Researcher: The target is a bacterial allophanate hydrolase C-terminal domain-containing protein.

Target sequence: MPLIFLNGSAMRGGPLNHLLHGAPFAGEAKTAPRYRFFSVGDRFPGLDPAADGGNSISGELFDVPMDVLREHLLPAEPPELELGAIELDDGRSVLSMVLRKPPTSYPELIDITRVGSWQKYREGAE

Starting minibinder: LSREERRQLREEIEELRRDIRDLRRELAEEERSRDPDPRKIRRLKEQIEQLEKALADYERFYYNH

In silico complex, binder last:
């Protein structure tokens, strides 16, 4: 059963968490310090490997069965994202949605790497 | 990577390869059916593409680390 790193709307308490169909929460986690993080059209986050200027990005791990991933989670993901894998700060490799490579057409990207958390970004006007 | 982490990553790679193989078989069955459904074919191709991208990342991590 694969682990998937979630960093946006499908995390606990998020509006898309139900798409996990009750997949078990496996803990809070951070990526290795080699990822950039973007707000995509101010609607959802996008994670991207960085050659430099990266950070550790906060998220959550879930044990998601492959049929749930393929049938429920992936179809709901926006076209700007694609499935990939990332490295965590503890050395593990896990599945994650990542920002699709150019020349994909994106809405406005805001670099939120320094914030490092979708939750903090959404709360940051406070 | 620790020995345990490398073993776990290899298991994930093998599982992903198996899933891709199963999806390719399903795609071939649909393509040769009497009345192929274009939407299902597109969906299967997209799923295969997505899983292949994840597999490439895992293989890079496994063989380059």
């Amino acid at each position: 059963m694969p682990l998937i790193f979630l960093n946006g709307s499908a995390m606990r308490g998020g509006p898309l968490n139900h798409l996990l169909h009750g997949a078990p929460f496996a803990g809070e986690a951070k990526t290795a310090p080699r990822y950039r993080f973007f707000s995509v059209g101010d609607r959802f986050p996008g994670l991207d490997p960085a050659a430099d200027g990266g950070n550790s990005i906060s998220g959550e791990l879930f044990d998601v069965p492959m049929d749930v991933l393929r049938e429920h989670l992936l179809p709901a993901e926006p076209p700007e994202l694609e499935l990939g894998a990332i490295e965590l700060d503890d050395g593990r490799s896990v599945l994650s949605m990542v920002l699709r490579k150019p020349p994909t057409s994106y809405p406005e990207l805001i670099d939120i790497t320094r914030v490092g958390s979708w939750q903090k970004y959404r709360e940051g006007a406070e | 990577l620790s020995r345990e982490e490398r073993r776990q990553l290899r298991e994930e790679i093998e599982e992903l390869r198996r899933d891709i193989r199963d999806l390719r078989r399903e795609l071939a069955e649909e393509e040769r059916s009497r009345d192929p459904d274009p939407r299902k074919i597109r969906r299967l191709k997209e799923q295969i593409e997505q899983l292949e991208k994840a597999l490439a990342d895992y293989e890079r991590f496994y063989y380059n680390h």

Modeller: Every structure and binding outcome here is computed, not measured.

Researcher: Is D19E with Q50H predicted to raise the binder's affinity?

Modeller: Yes, predicted affinity improves. On binder helix 1, Asp19 only grazes target Met66, whereas the longer Glu19 rests against it and forms a salt bridge with target Arg70. On helix 2, His50 keeps glutamine's contacts with target Glu82 and Leu83, including a hydrogen bond to the Leu83 backbone, and adds target Leu74. Either mutation could be responsible, and both carry forward.

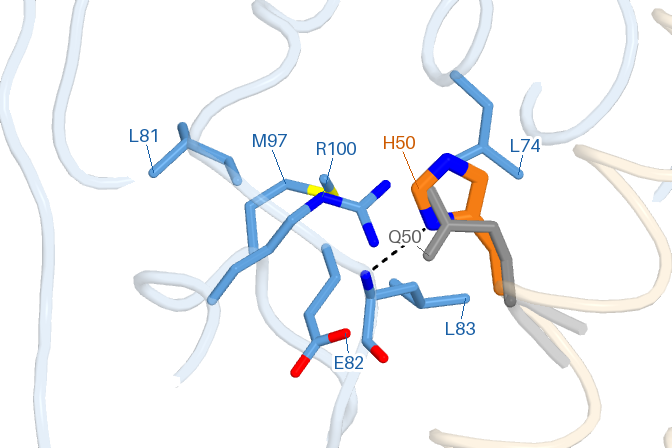
Q50H near target Leu74, Glu82 and Leu83, with the old side chain gray, the new one orange and target residues blue. Dashes in these pictures mark polar contacts in a single prediction; the description keeps to bonds found in a majority of the models.

Researcher: Estimate whether H50N with F61I improves, impairs or maintains binding.

Modeller: It is expected to impair binding greatly. Binder Asn50 keeps the backbone hydrogen bond but stops packing against target Glu82 and Leu83. Further along helix 2, Phe61 lies against target Glu87 and Ser93, while Ile61 only brushes target Ala85 and Ser93. Both rings probably cover surface that their smaller replacements cannot.

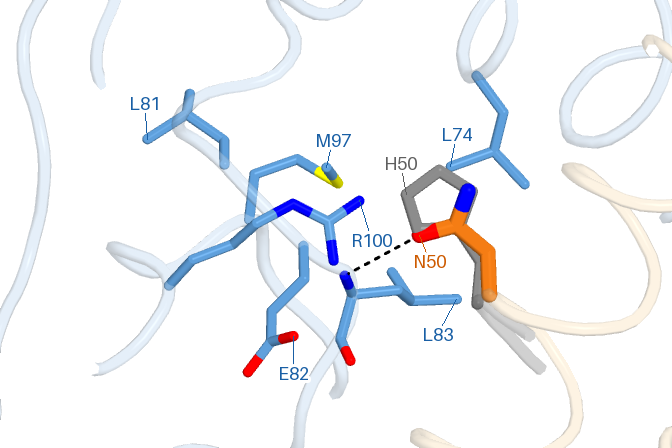
H50N beside target Leu74, Glu82 and Leu83.

Researcher: With D57S and Y58F, does the modelled binder become less sticky?

Modeller: Yes, it is predicted to be far less sticky. On binder helix 2, Asp57 hydrogen-bonds to the backbone of target Ala85, and Tyr58 to that of target Leu95, while both pack against the target's strands. The variant has no reliable pose. Shortening one side chain and removing the other's hydroxyl may cost those bonds.

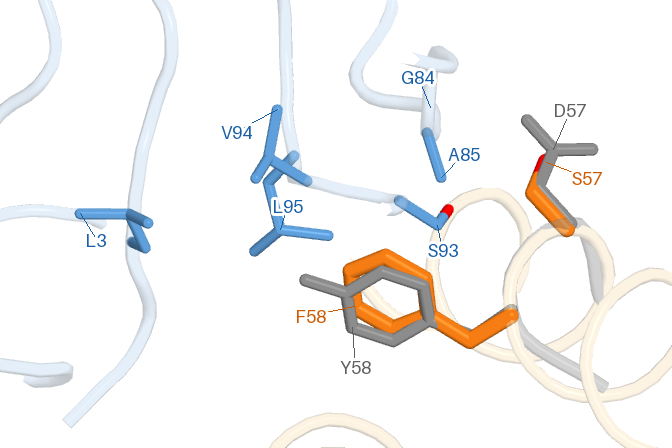
D57S and Y58F laid onto the earlier pose, near target Ala85, Ser93 and Leu95.

Researcher: How does E12G with Q47R look for binding?

Modeller: Poor: predicted binding deteriorates sharply. Binder Glu12 skims the target's N-terminus, and binder Gln47 contacts target Arg70 and hydrogen-bonds to its backbone. The new arrangement is uncertain, but glycine may loosen helix 1, and arginine may be repelled by Arg70.

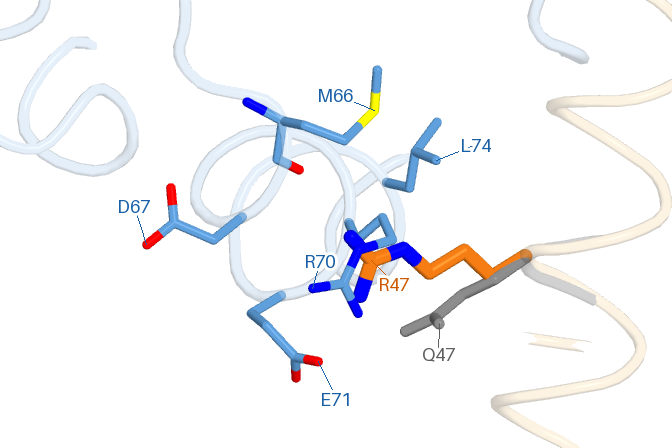
Q47R laid onto the earlier pose, near target Arg70, Glu71 and Leu74.

Researcher: How does E15D with L51F compare with the best design so far?

Modeller: It matches it closely in predicted affinity. Binder Glu15 bonds to the backbone of target Met1 and touches target Met66; the shorter Asp15 holds no lasting contact. Binder Phe51 keeps leucine's contacts with target Met66 and Arg70 and adds target Leu69, Leu74 and Leu83. A gain may offset a loss, and neither mutation is kept.

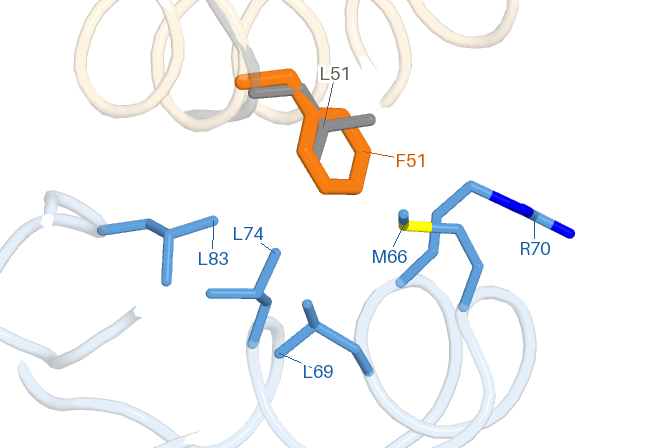
L51F among target Met66, Leu69, Arg70, Leu74 and Leu83.

Researcher: Is E12S with Q47L a gain-of-affinity pair in the predictions?

Modeller: Yes, computed affinity improves. Binder Ser12 settles against target Pro2, which glutamate only skims. Binder Leu47 gives up the backbone hydrogen bond but stays against target Arg70, plausibly suiting its hydrocarbon stem. The salt bridge to Arg70 passes from binder Glu19 to Glu26. The two mutations' effects cannot be separated, and both join D19E and Q50H.

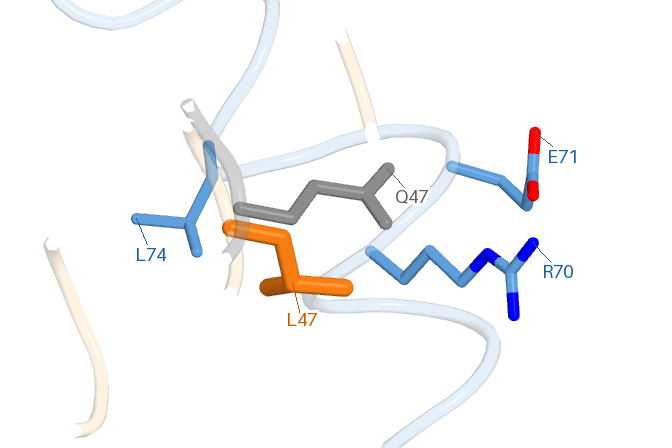
Q47L beside target Arg70, Glu71 and Leu74.

Researcher: Would you expect E26W with R43L to improve, impair or maintain binding?

Modeller: I expect it to impair binding severely. Binder Glu26 and Arg43, one on each helix, form salt bridges with target Arg70 and Glu71 respectively. No dependable pose emerges for the variant. Hydrophobic replacements cannot pair with those charges, which may explain the loss.

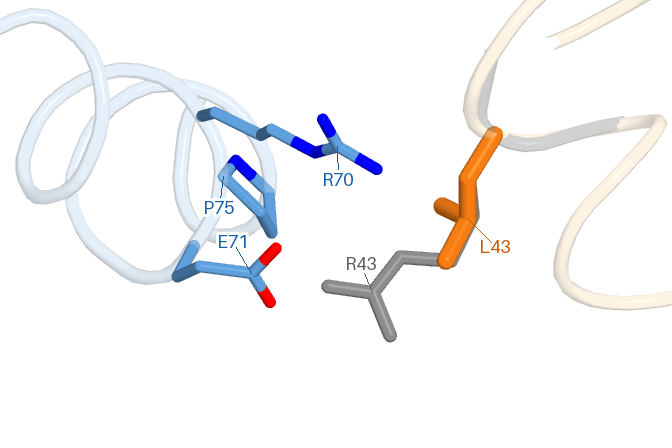
R43L laid onto the earlier pose, near target Arg70, Glu71 and Pro75.

Researcher: Do K40Y and F61V make the modelled binder less sticky?

Modeller: Yes, much less, by prediction. Binder Lys40 hardly reaches target Arg70, and Tyr40 finds no steady partner. Binder Phe61 spans target Ala85, Ile86, Glu87 and Ser93, but Val61 merely grazes Ser93. Lost strand coverage is a likely cause, although binder Glu26 also loses its salt bridge.

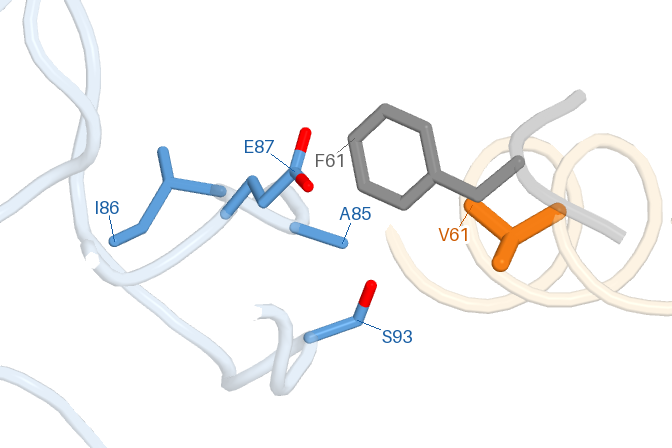
F61V beside target Ala85, Ile86, Glu87 and Ser93.

Researcher: How do D22Y and H65N look?

Modeller: Unfavorable: computed binding declines. Binder position 22, on helix 1, has no stable contact with either side chain. At the binder's tip, Asn65 brushes target Glu87, where histidine has no steady contact. Binder Glu26 loses its bridge to target Arg70, but the mutated residues' own contacts do not explain the decline.

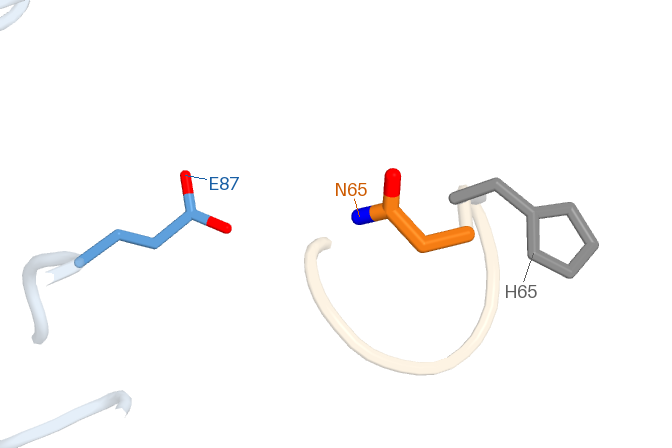
H65N near target Glu87.

Researcher: How does E19R with K40I compare with the best design so far?

Modeller: It falls far short in predicted affinity. Binder Arg19 touches target Met1 and Met66 as glutamate does, and binder Ile40 loses only a marginal contact. Elsewhere, binder Glu15 loses its hydrogen bond to Met1, and binder Tyr58 its packing against target Leu95. The charge reversal may be unwelcome near target Arg70.

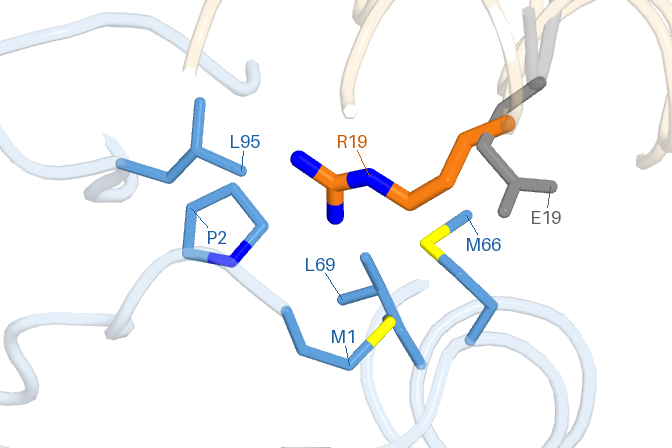
E19R near target Met1, Pro2 and Met66.

Researcher: Do S12D and A54I bring a predicted gain in affinity?

Modeller: No, modelled affinity drops steeply. Binder Asp12 still touches target Pro2. On helix 2, Ala54 sits against target Leu83 and Gly84, and Ile54 adds target Ala85 and Leu95. However, binder His50 loses its bond to the Leu83 backbone and its contact with target Leu74, while gaining a bond to target Glu82. The extra bulk may keep the helix from seating closely.

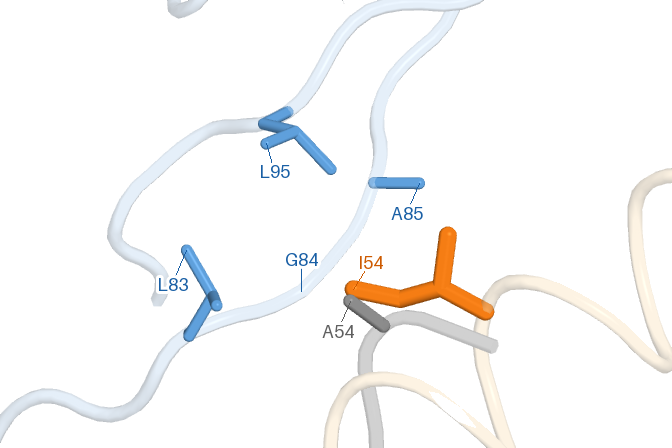
A54I beside target Leu83, Gly84, Ala85 and Leu95.

Researcher: Estimate the effect of E19Q with L51T on binding.

Modeller: A large impairment is predicted. Binder Glu19 and Leu51 both contact target Met66, and the variant cannot be placed with confidence. Glutamine removes a charge, while threonine is smaller, more polar and less suited to a helix than leucine. Either could matter.

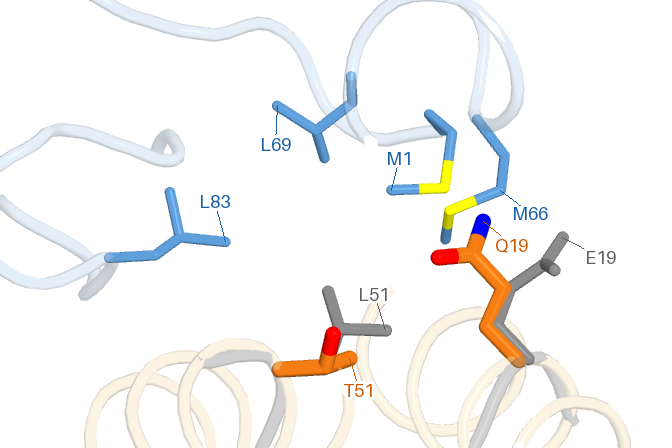
E19Q and L51T laid onto the earlier pose, near target Met1, Met66, Leu69 and Leu83.

Researcher: With L47Q and L51W, is the binder expected to be less sticky?

Modeller: Yes, far less sticky in the prediction. Binder Gln47 regains its bond to the backbone of target Arg70. Binder Trp51 reaches beyond target Met66 to target Leu69, Leu74, Leu83 and Leu95. These added contacts do not explain the loss; tryptophan may be too bulky, or giving up Leu47 may be costly.

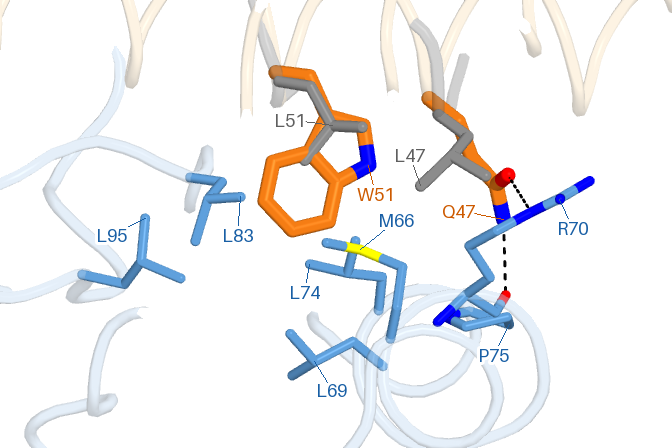
L47Q and L51W among target Met66, Leu69, Arg70, Leu74 and Leu83.

Researcher: How does E19I with L47I look for binding?

Modeller: Very poor: predicted binding falls a long way. Binder Glu19 lies against target Met1 and Met66, and binder Leu47 against target Arg70, but the variant's contacts are uncertain. Isoleucine branches next to the backbone and may fit these helical sites badly, besides removing the charge at 19.

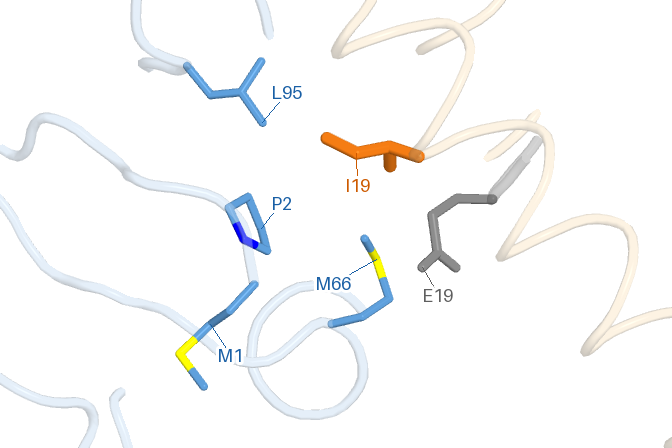
E19I near target Met1, Pro2, Met66 and Leu95.

Researcher: Where does E5L with F61W stand against the best design so far?

Modeller: Far below it in computed affinity. Early in binder helix 1, Leu5 keeps glutamate's contact with target Gly91 and adds target Arg92. Binder Trp61 touches the same residues as phenylalanine, yet binder Ala54 loses target Leu83 and binder Glu19 loses target Met1. The larger ring may shift the binder, though the contacts give no clear cause.

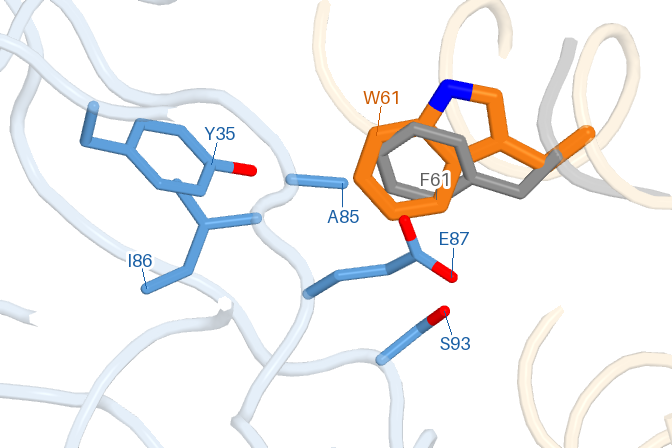
F61W beside target Ala85, Ile86, Glu87 and Ser93.

Researcher: Is E19R with A54V predicted to increase affinity?

Modeller: No, it greatly reduces predicted affinity, and the pose changes. Binder residue 19 leaves target Met1 and Met66 for a salt bridge with target Glu82 and a bond to the backbone of target Leu83. Binder residue 54 moves from target Leu83 and Gly84 to target Ser93, Val94 and Leu95. Reversed charge, added bulk or both may disfavor the original seating.

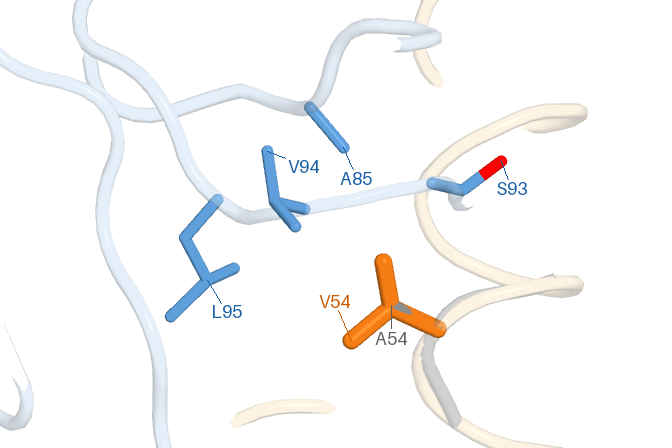
A54V with the old binder laid onto the new pose, near target Ala85, Ser93, Val94 and Leu95.

Researcher: Which design is best overall?

Modeller: The one carrying E12S, D19E, Q47L and Q50H. It is predicted to bind far better than the start, with a confidently modelled interface.

Final sequence: LSREERRQLRESIEELRREIRDLRRELAEEERSRDPDPRKIRRLKELIEHLEKALADYERFYYNH

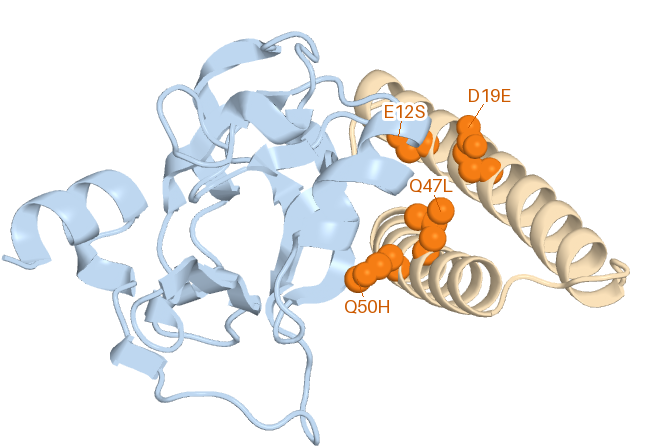
The final complex, with the target pale blue, the binder pale orange and the side chains of E12S, D19E, Q47L and Q50H as orange spheres.

Researcher: What does this target want from a binder?

Modeller: The predictions favor binder helix 2 lying along the target's strands, with His50, Asp57 and Tyr58 hydrogen-bonding to the target backbone, a small Ala54 against target Gly84, and Phe61 providing a flat ring. Facing the target's helical patch, they favor leucine at binder position 47 and leucine, or perhaps phenylalanine, at 51, with binder Glu26 and Arg43 complementing target Arg70 and Glu71. On helix 1, a small Ser12 and an acidic Glu19 meet the target's N-terminus.

They disfavor designs that enlarge binder position 54, replace the ring at 61 with a branched or larger side chain, put threonine or tryptophan at 51, remove the acid at 19, or strip the salt bridges at 26 and 43 or the hydrogen-bonding groups at 57 and 58. Because the mutations come in pairs, each preference is an inference, and extra contacts alone do not ensure better predicted binding.